# Designing a nanobody against a MarR family regulator

The target was a MarR family transcriptional regulator from Actinomycetes.

Target sequence: MGLVPLLAPYLKQARGQMPDELRTAFEAHSLTPRHGAVLPQLLAEQPLAVGELAQRLRLSLSTTSELVGALSRAGLVERREDPANRRRTLVAIPADRLSVVQEFIAARSQPLLRALDSLSPRDRAGFIAGLTAWAREVQAQDGATAARR

Starting nanobody, numbered sequentially rather than by an antibody scheme: QVQLQESGGGLVQAGDSLRLSCAASGRTFLIYAMGWFRQAPGKEREFVAGINWRGGRTHYADFVKGRFTISRDNVKNTVYLQMNSLKPEDTAVYYCAAEAVLLFGGNLVVNDYWGQGTQVTVSS

This is the structural model for those sequences.
């Protein structure tokens, strides 16, 4: 089975059928798939500091700040001072945008979600554990490579 | 951030029913698959029941044998486990769990959250 050719386009795509509200915002503000990649992080856990977003996306702080700024101008995220550390900026999807972003991202996730739903609870847990273990090994290798440079 | 609070546990007799509740707080509840797990003393935590993102598909461990029913109320942000025909071997701490799996823009996010558990004790 040629899994990589089948899955890679799906894993990388940020555009597909968008609700008109989101499509208009993306087009009017020239948002790219890289901007869109911020949204799943916030849906799963918000608020997040810009530094936390940068780590999760494996981007520089400056690049992440630019992505967040563009999303903020498009009305897709909001920024607020961290009450626990006033030097940190927290990022979240605005309450009035949350439903449309949530439904769009969930709909785009449907092939994966249907696959998980078709698995036994044991195989679902194994699939998630396997992906997690693989990601940890990639992260450890990248850290070792960066340290040698 | 999702926070989960279980309730409804207690001491009952074999054959009785209990309804466990799990209140979820957070603005993104609808993206979560929800589930119940249990752990008896000296045993590993084991899956009991799960319900998908919008509540349309459910899964049960084999030992449930039709006795338990999972459901969710997305208006109240609450997941339920109706446990009927309870047996002493159902005695355990029951944990509510939530899992988000999201993929967009080359970004795959997997986050899970756990409640603190509620004790269910079934006496003969």
């Amino acid at each position: 089975m040629g899994l990589v050719p089948l899955l890679a386009p799906y894993l990388k795509q940020a555009r597909g059928q968008m609700p008109d509200e989101l499509r208009t915002a993306f087009e009017a503000h020239s948002l790219t798939p890289r901007h869109g990649a911020v949204l799943p992080q916030l849906l799963a856990e918000q608020p997040l500091a810009v530094g936390e977003l940068a780590q999760r996306l494996r981007l520089s702080l400056s690049t992440t700040s630019e992505l967040v700024g563009a999303l903020s101008r498009a009305g897709l995220v909001e920024r607020r001072e961290d009450p626990a550390n006033r030097r940190r900026t927290l990022v979240a999807i605005p309450a009035d945008r949350l439903s449309v972003v949530q439904e769009f991202i969930a709909a785009r996730s449907q092939p994966l979600l249907r696959a998980l739903d078709s698995l036994s609870p044991r195989d679902r847990a194994g699939f998630i554990a396997g992906l997690t273990a693989w990601a940890r090994e990639v992260q450890a290798q990248d850290g070792a490579t960066a340290a040698r440079r | 951030q999702v926070q989960l609070q279980e309730s409804g546990g207690g001491l009952v007799q074999a054959g009785d029913s209990l309804r466990l509740s799990c209140a979820a707080s957070g603005r993104t509840f609808l993206i979560y698959a929800m589930g119940w797990f249990r752990q008896a003393p000296g045993k590993e935590r084991e899956f009991v029941a799960g319900i998908n993102w919008r509540g349309g598909r459910t899964h049960y461990a084999d030992f449930v044998k039709g006795r338990f029913t999972i459901s969710r109320d997305n208006v109240k942000n609450t997941v339920y486990l109706q446990m009927n025909s309870l047996k002493p071997e159902d005695t355990a701490v029951y944990y509510c769990a939530a899992e988000a799996v999201l993929l967009f823009g080359g970004n795959l996010v997997v986050n899970d959250y756990w409640g603190q558990g509620t004790q269910v004790t079934v006496s003969s």

All structures and outcomes described here were computed, and none was tested by experiment.

Trial 1. Changing the nanobody's Thr28 to Ser in CDR1 and Phe104 to Leu in CDR3 made predicted affinity fall steeply. Thr28 had only grazed the target, whereas the ring at 104 had lain among target Ala14, Gly36, Pro40, Phe104, Ile105 and Arg108. The variant could not be placed reliably, leaving no new contacts to interpret. The starting sequence remained the working design.

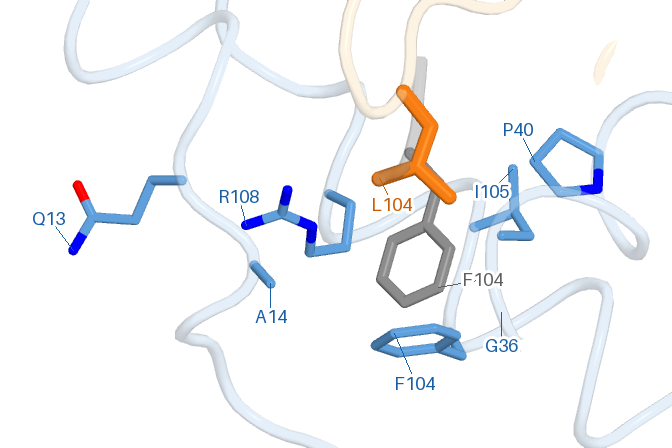
Phe104 to Leu near target Ala14, Pro40 and Phe104, with the old side chain gray, the new one orange and target residues blue. Dashes in these pictures mark polar contacts in a single prediction; the text goes by what most predictions agree on, which may be fewer bonds.

Trial 2. With Phe104 to Ala and Asn107 to Arg, the nanobody was predicted to bind far worse. Alanine removed the ring, and arginine replaced an amide that had hydrogen-bonded to target Gln41 and the Ala37 backbone. Again no dependable complex emerged, so either change could have been responsible.

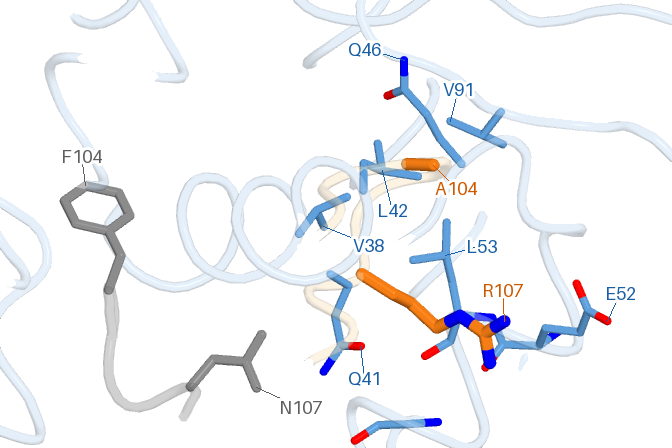
Phe104 to Ala and Asn107 to Arg, laid onto the earlier pose, with target Val38, Gln41 and Arg56.

Trial 3. Leu30 to Phe and Phe104 to Gly raised predicted affinity, and both entered the working design. Leu30 had made no steady contact, but Phe30 lay against target Leu43, Gln102, Ile105, Ala106 and Ser109. Gly104 only skimmed the old ring's pocket, while binder Tyr32 gained target Leu113. The new CDR1 packing may have offset the loss, and glycine may have let CDR3 adjust in ways that leucine and alanine could not.

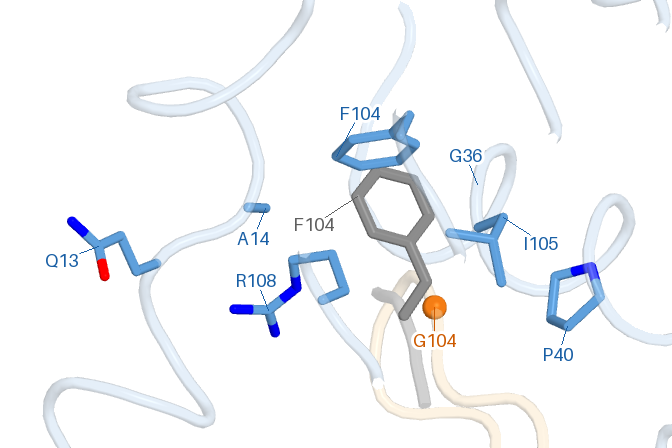
Phe104 to Gly beside target Gly36, Pro40 and Ile105.

Trial 4. Gly55 to Asn and Asn111 to Leu made binding less likely, by the model. Leu111 settled against target Ala44, but position 55 in CDR2 lost its backbone hydrogen bond to target Asp117. Glycine readily adopts tight turns, so replacing it may have disturbed that geometry. Neither change was kept.

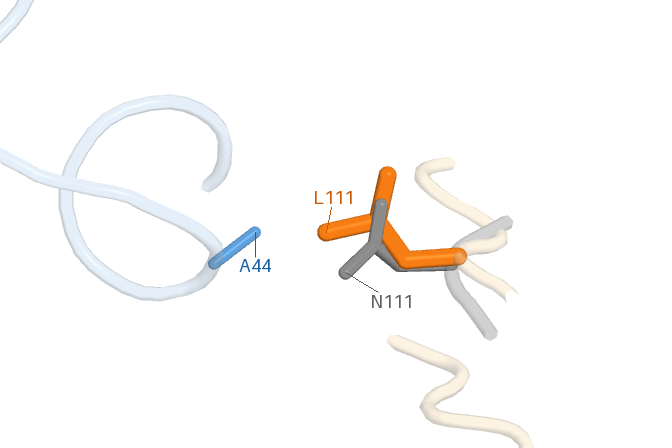
Asn111 to Leu next to target Ala44.

Trial 5. After Leu102 to Phe and Asn111 to Arg, the nanobody was predicted to bind better, and the pair was carried forward. Phe102 retained the leucine's contacts with the nonpolar target residues Pro40, Leu43 and Ala44, though not Ile105. Where Asn111 had hardly reached the target, Arg111 formed a salt bridge with Glu45. That attraction plausibly outweighed repulsion from nearby target Arg56, although the ring may also have contributed.

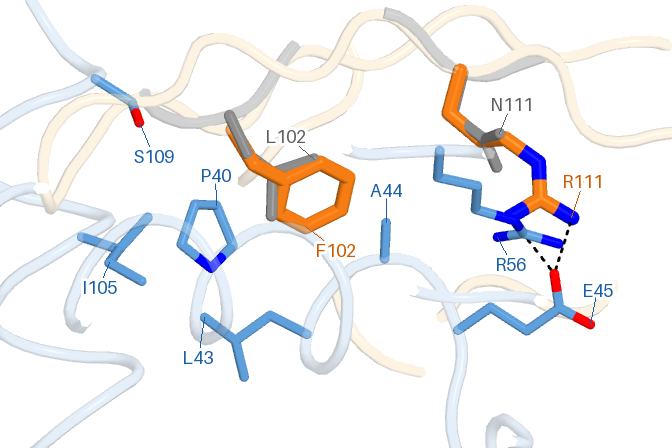
Leu102 to Phe and Asn111 to Arg, with target Pro40, Leu43, Glu45 and Arg56.

Trial 6. Phe29 to Leu and Gly105 to Phe brought a rise in predicted affinity and joined the working design. Leu29 kept target Ala106 but let go of Leu113. Gly105 had merely brushed the surface, whereas Phe105 nestled among target Ala14, Met18, Phe26, Pro33, Gly36, Ala37, Phe104 and Ile105. This refilled much of the hydrophobic pocket vacated in trial 3, which seemed the likelier source of the gain.

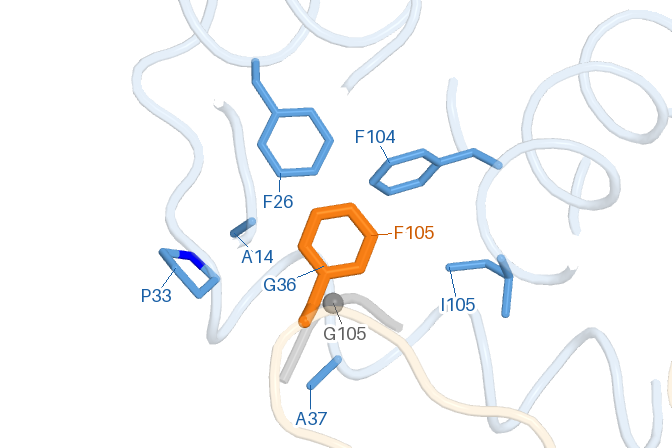
Gly105 to Phe among target Ala14, Phe26, Pro33 and Phe104.

Trial 7. Asn52 to His and Asn107 to Trp sent predicted affinity sharply down. His52 preserved the hydrogen bonds to target Arg124 and the Asp117 and Leu119 backbones. Trp107 reached target Leu57 but gave up the hydrogen bond to Ala37, and binder Trp53 lost its bond to Asp117. The bulkier side chains may have strained the loops, but the contacts did not fully explain so large a fall.

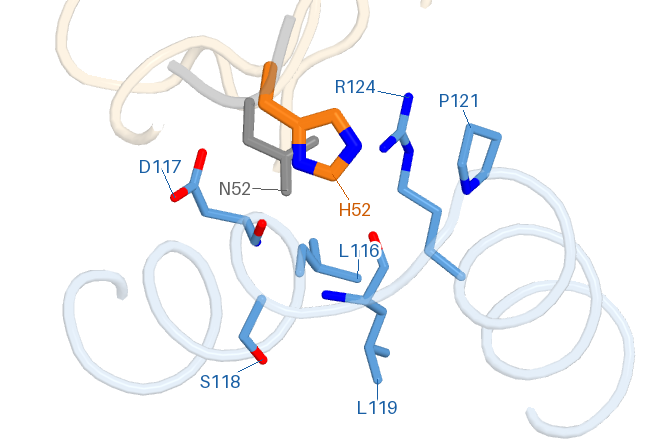
Asn52 to His beside target Asp117, Leu119 and Arg124.

Trial 8. The variant with Trp53 to Tyr and Phe102 to Trp was predicted to bind much worse. Trp102 looked comfortable, adding target Ile105 and a hydrogen bond to the Pro40 backbone. However, position 53 lost its backbone bond to target Asp117, and binder Gln1 came away from Leu43 and Glu45. These losses may have outweighed the larger ring's local gains.

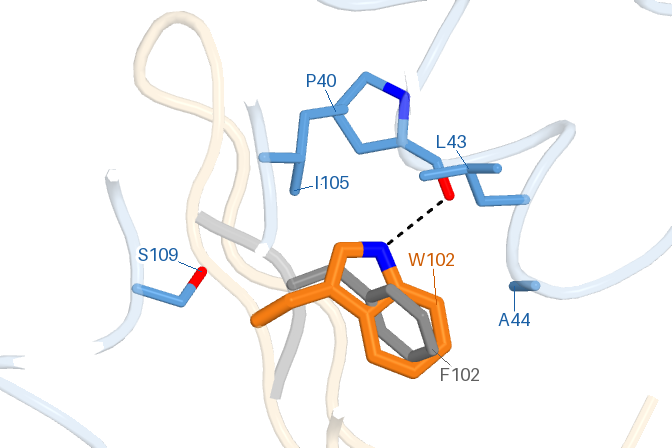
Phe102 to Trp with target Pro40, Leu43, Ala44 and Ile105.

Trial 9. Tyr32 to Phe and Arg57 to Ile left the nanobody far less likely to bind, by the model. The pose shifted, so that position 32, formerly against target Leu113, Leu116 and Arg124, now only grazed Leu43 and Ala44. Ile57 rested on target Asp117 without the arginine's hydrogen bond to the Ser118 backbone. Both changes removed polar groups that may have helped orient the nanobody.

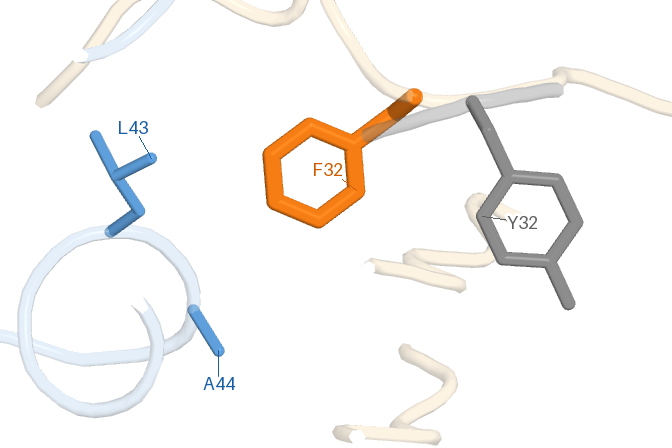
Tyr32 to Phe near target Leu43 and Ala44, with the old binder laid onto the new pose.

Trial 10. With Glu99 to Gly and Phe102 to Gln, predicted affinity fell. Glycine abolished the salt bridge to target Arg124 and made no lasting contact in its place. Binder Gln102 touched target Pro40 and Ile105 but no longer covered Leu43 and Ala44. Either the missing charge or an amide on a nonpolar patch could have accounted for the decline.

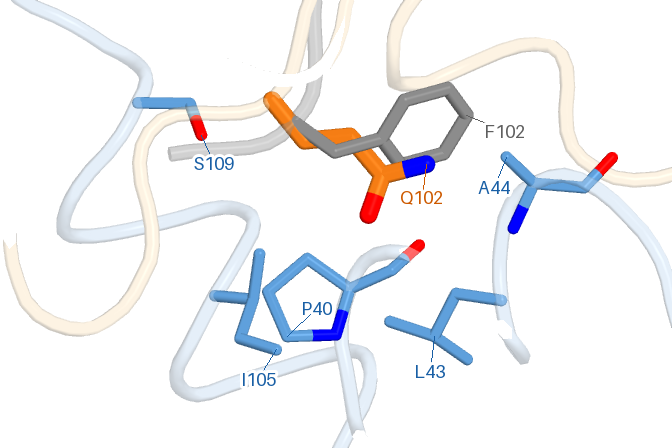
Phe102 to Gln near target Pro40, Leu43 and Ile105.

Trial 11. Phe102 to His and Gly104 to Pro gave a design predicted to bind far worse. No trustworthy pose was obtained, so any explanation was tentative. Histidine was a more polar partner for target Pro40, Leu43 and Ala44, and proline would have restricted the backbone just before binder Phe105.

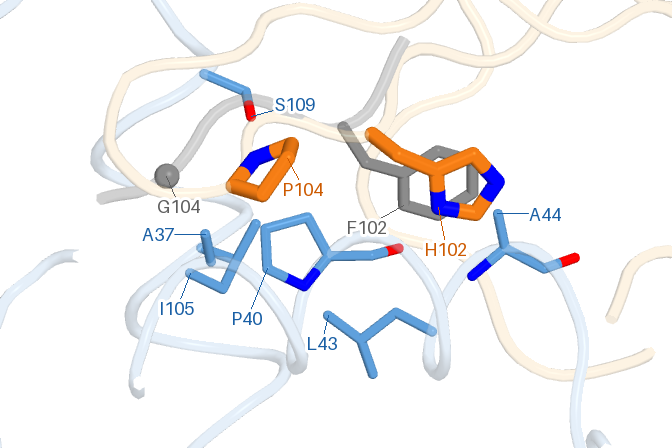
Phe102 to His and Gly104 to Pro, laid onto the earlier pose, near target Ala37, Pro40 and Leu43.

Trial 12. Ile31 to Leu and Tyr113 to Met caused a large drop in predicted affinity. Leu31 met target Ala106, whereas isoleucine had scarcely touched Leu113. Binder Met113 lost the tyrosine's hydrogen bond to the target Ala44 backbone, and Gln1 released Leu43, Glu45 and Gln46. Although binder Tyr32 now bonded to Ala44, this edge of the interface appeared to have been unsettled.

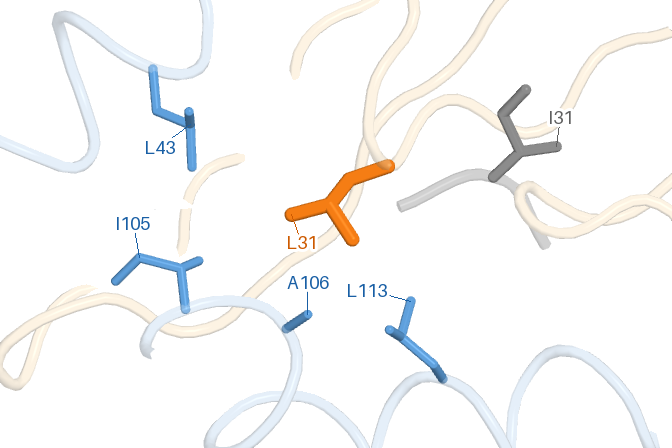
Ile31 to Leu with target Leu43, Ala106 and Leu113.

Trial 13. Changing Ile31 to Trp and Leu103 to Trp made binding much less likely, by the model. Trp31 found target Glu103 and Ala106, while Trp103 kept its backbone bond to Ser109 and added Leu11 and a hydrogen bond to the Tyr10 backbone. Yet binder Gln1 again lost its hold, suggesting that making room for the indoles came at a cost elsewhere.

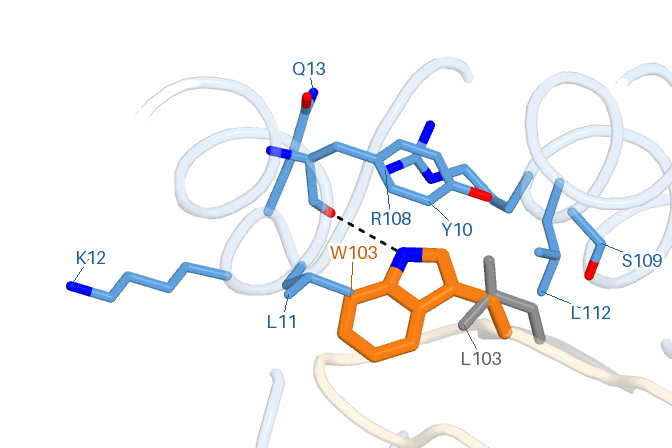
Leu103 to Trp beside target Tyr10, Leu11 and Ser109.

Trial 14. Asn52 to Thr and Phe105 to Gly lowered predicted affinity. Thr52 still touched target Asp117 but made none of the asparagine's hydrogen bonds, and the salt bridge from binder Glu99 to target Arg124 also disappeared. Gly105 left the hydrophobic pocket largely empty. Both losses probably mattered, though their shares could not be separated.

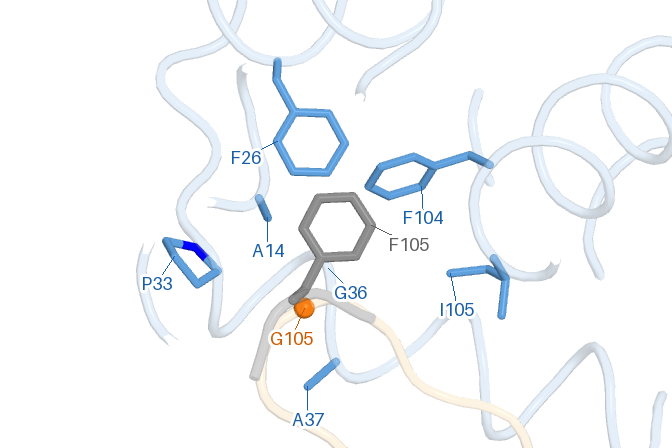
Phe105 to Gly among target Phe26, Pro33, Gly36 and Ala37.

Trial 15. The nanobody carrying Leu29 to Ile and Phe105 to Asn was predicted to bind worse. Ile29 sat only loosely against target Ala106, and Asn105 retained just Pro33 and Phe104 of the target's pocket. A new backbone hydrogen bond from binder Gly104 to target Arg108 apparently did not compensate. The result fitted a pocket that preferred a large nonpolar occupant.

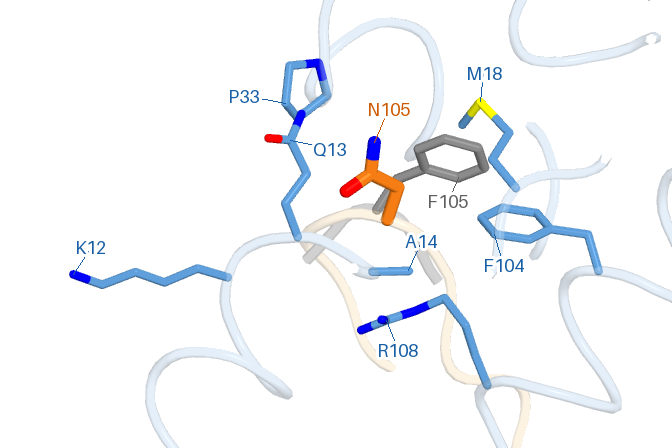
Phe105 to Asn near target Met18, Pro33, Phe104 and Arg108.

Trial 16. After Leu29 to Trp and Phe30 to Tyr, predicted affinity declined. Trp29 left target Ala106 and made only glancing contact with Gln110 and Leu113. Tyr30 stayed on target Ile105 and Ala106 and added hydrogen bonds to the Gln102 and Ala106 backbones. Such bonds replace ones to water, so they may have gained too little to offset the lost packing.

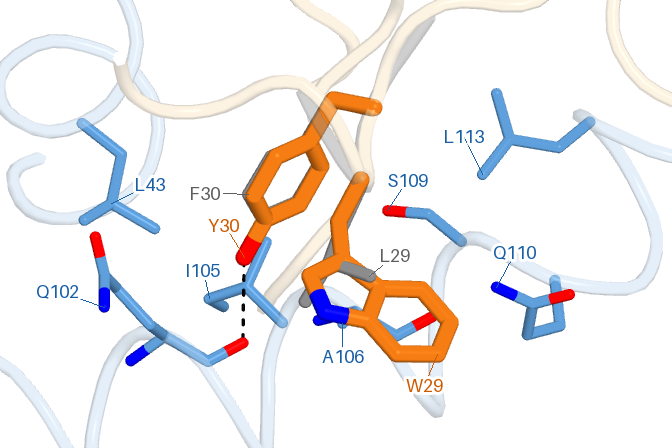
Leu29 to Trp and Phe30 to Tyr, with target Gln102, Ala106, Gln110 and Leu113.

Trial 17. Tyr32 to Trp and Arg57 to Lys made the design less likely to bind, by the model. Trp32 kept the tyrosine's partners, but the shorter Lys57 lost the hydrogen bond to the target Ser118 backbone. Binder Asn52 and Trp53 also lost contacts, though Arg54 gained some. Positive charge alone seemed insufficient at 57, although the larger ring at 32 could also have nudged CDR2.

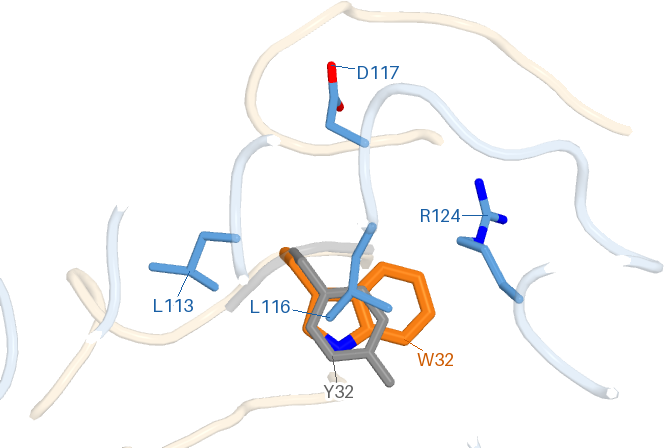
Tyr32 to Trp against target Leu113, Leu116 and Arg124.

Trial 18. With Val101 to Phe and Asn107 to Arg, the nanobody was predicted to bind worse. Phe101 met target Leu112, Leu113 and Leu116, just as valine had. Arg107 exchanged the hydrogen bond to the target Ala37 backbone for one to Leu57, while binder Leu29 lost Ala106 and Phe102 lost Pro40. The extra bulk may have displaced existing packing.

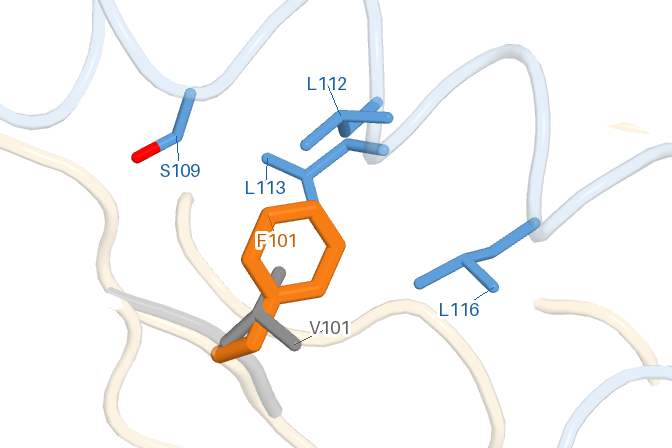
Val101 to Phe beside target Leu112, Leu113 and Leu116.

The best design was the working design from trial 6, which had a confidently modelled interface and was predicted to bind far better than the start. It carried Phe29 to Leu, Leu30 to Phe, Leu102 to Phe, Phe104 to Gly, Gly105 to Phe and Asn111 to Arg.

Final sequence: QVQLQESGGGLVQAGDSLRLSCAASGRTLFIYAMGWFRQAPGKEREFVAGINWRGGRTHYADFVKGRFTISRDNVKNTVYLQMNSLKPEDTAVYYCAAEAVFLGFGNLVVRDYWGQGTQVTVSS

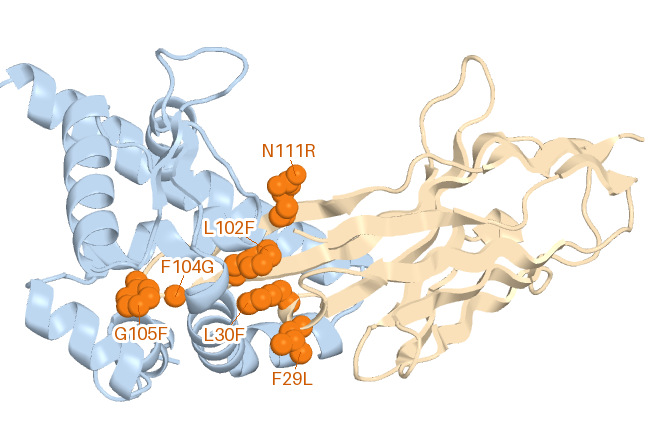
The final complex, with the target pale blue, the binder pale orange and side chains that differ from the start as orange spheres.

Because the changes came in pairs, preferences at single positions remained inferences. The predictions favored an aromatic ring in the target pocket around Ala14, Phe26 and Phe104, supplied by binder Phe105 next to a flexible Gly104. They also favored binder Phe30 against target Ile105 and Ala106, Phe102 on Pro40, Leu43 and Ala44, and modest aliphatic side chains at 29, 101 and 103.

Around this core, the favored polar contacts were salt bridges from binder Glu99 to target Arg124 and from Arg111 to Glu45, together with hydrogen bonds. Binder Asn52, Trp53, Gly55 and Arg57 held the target's Asp117 to Leu119 stretch, with Tyr32 packed alongside, while Gln1, Asn107 and Tyr113 bonded to target backbone between Ala37 and Gln46. The predictions argued against polar replacements at binder 102 or 105, extra bulk at 107, and even conservative swaps within this network. Larger side chains often added local contacts yet lowered predicted affinity when established contacts elsewhere were lost.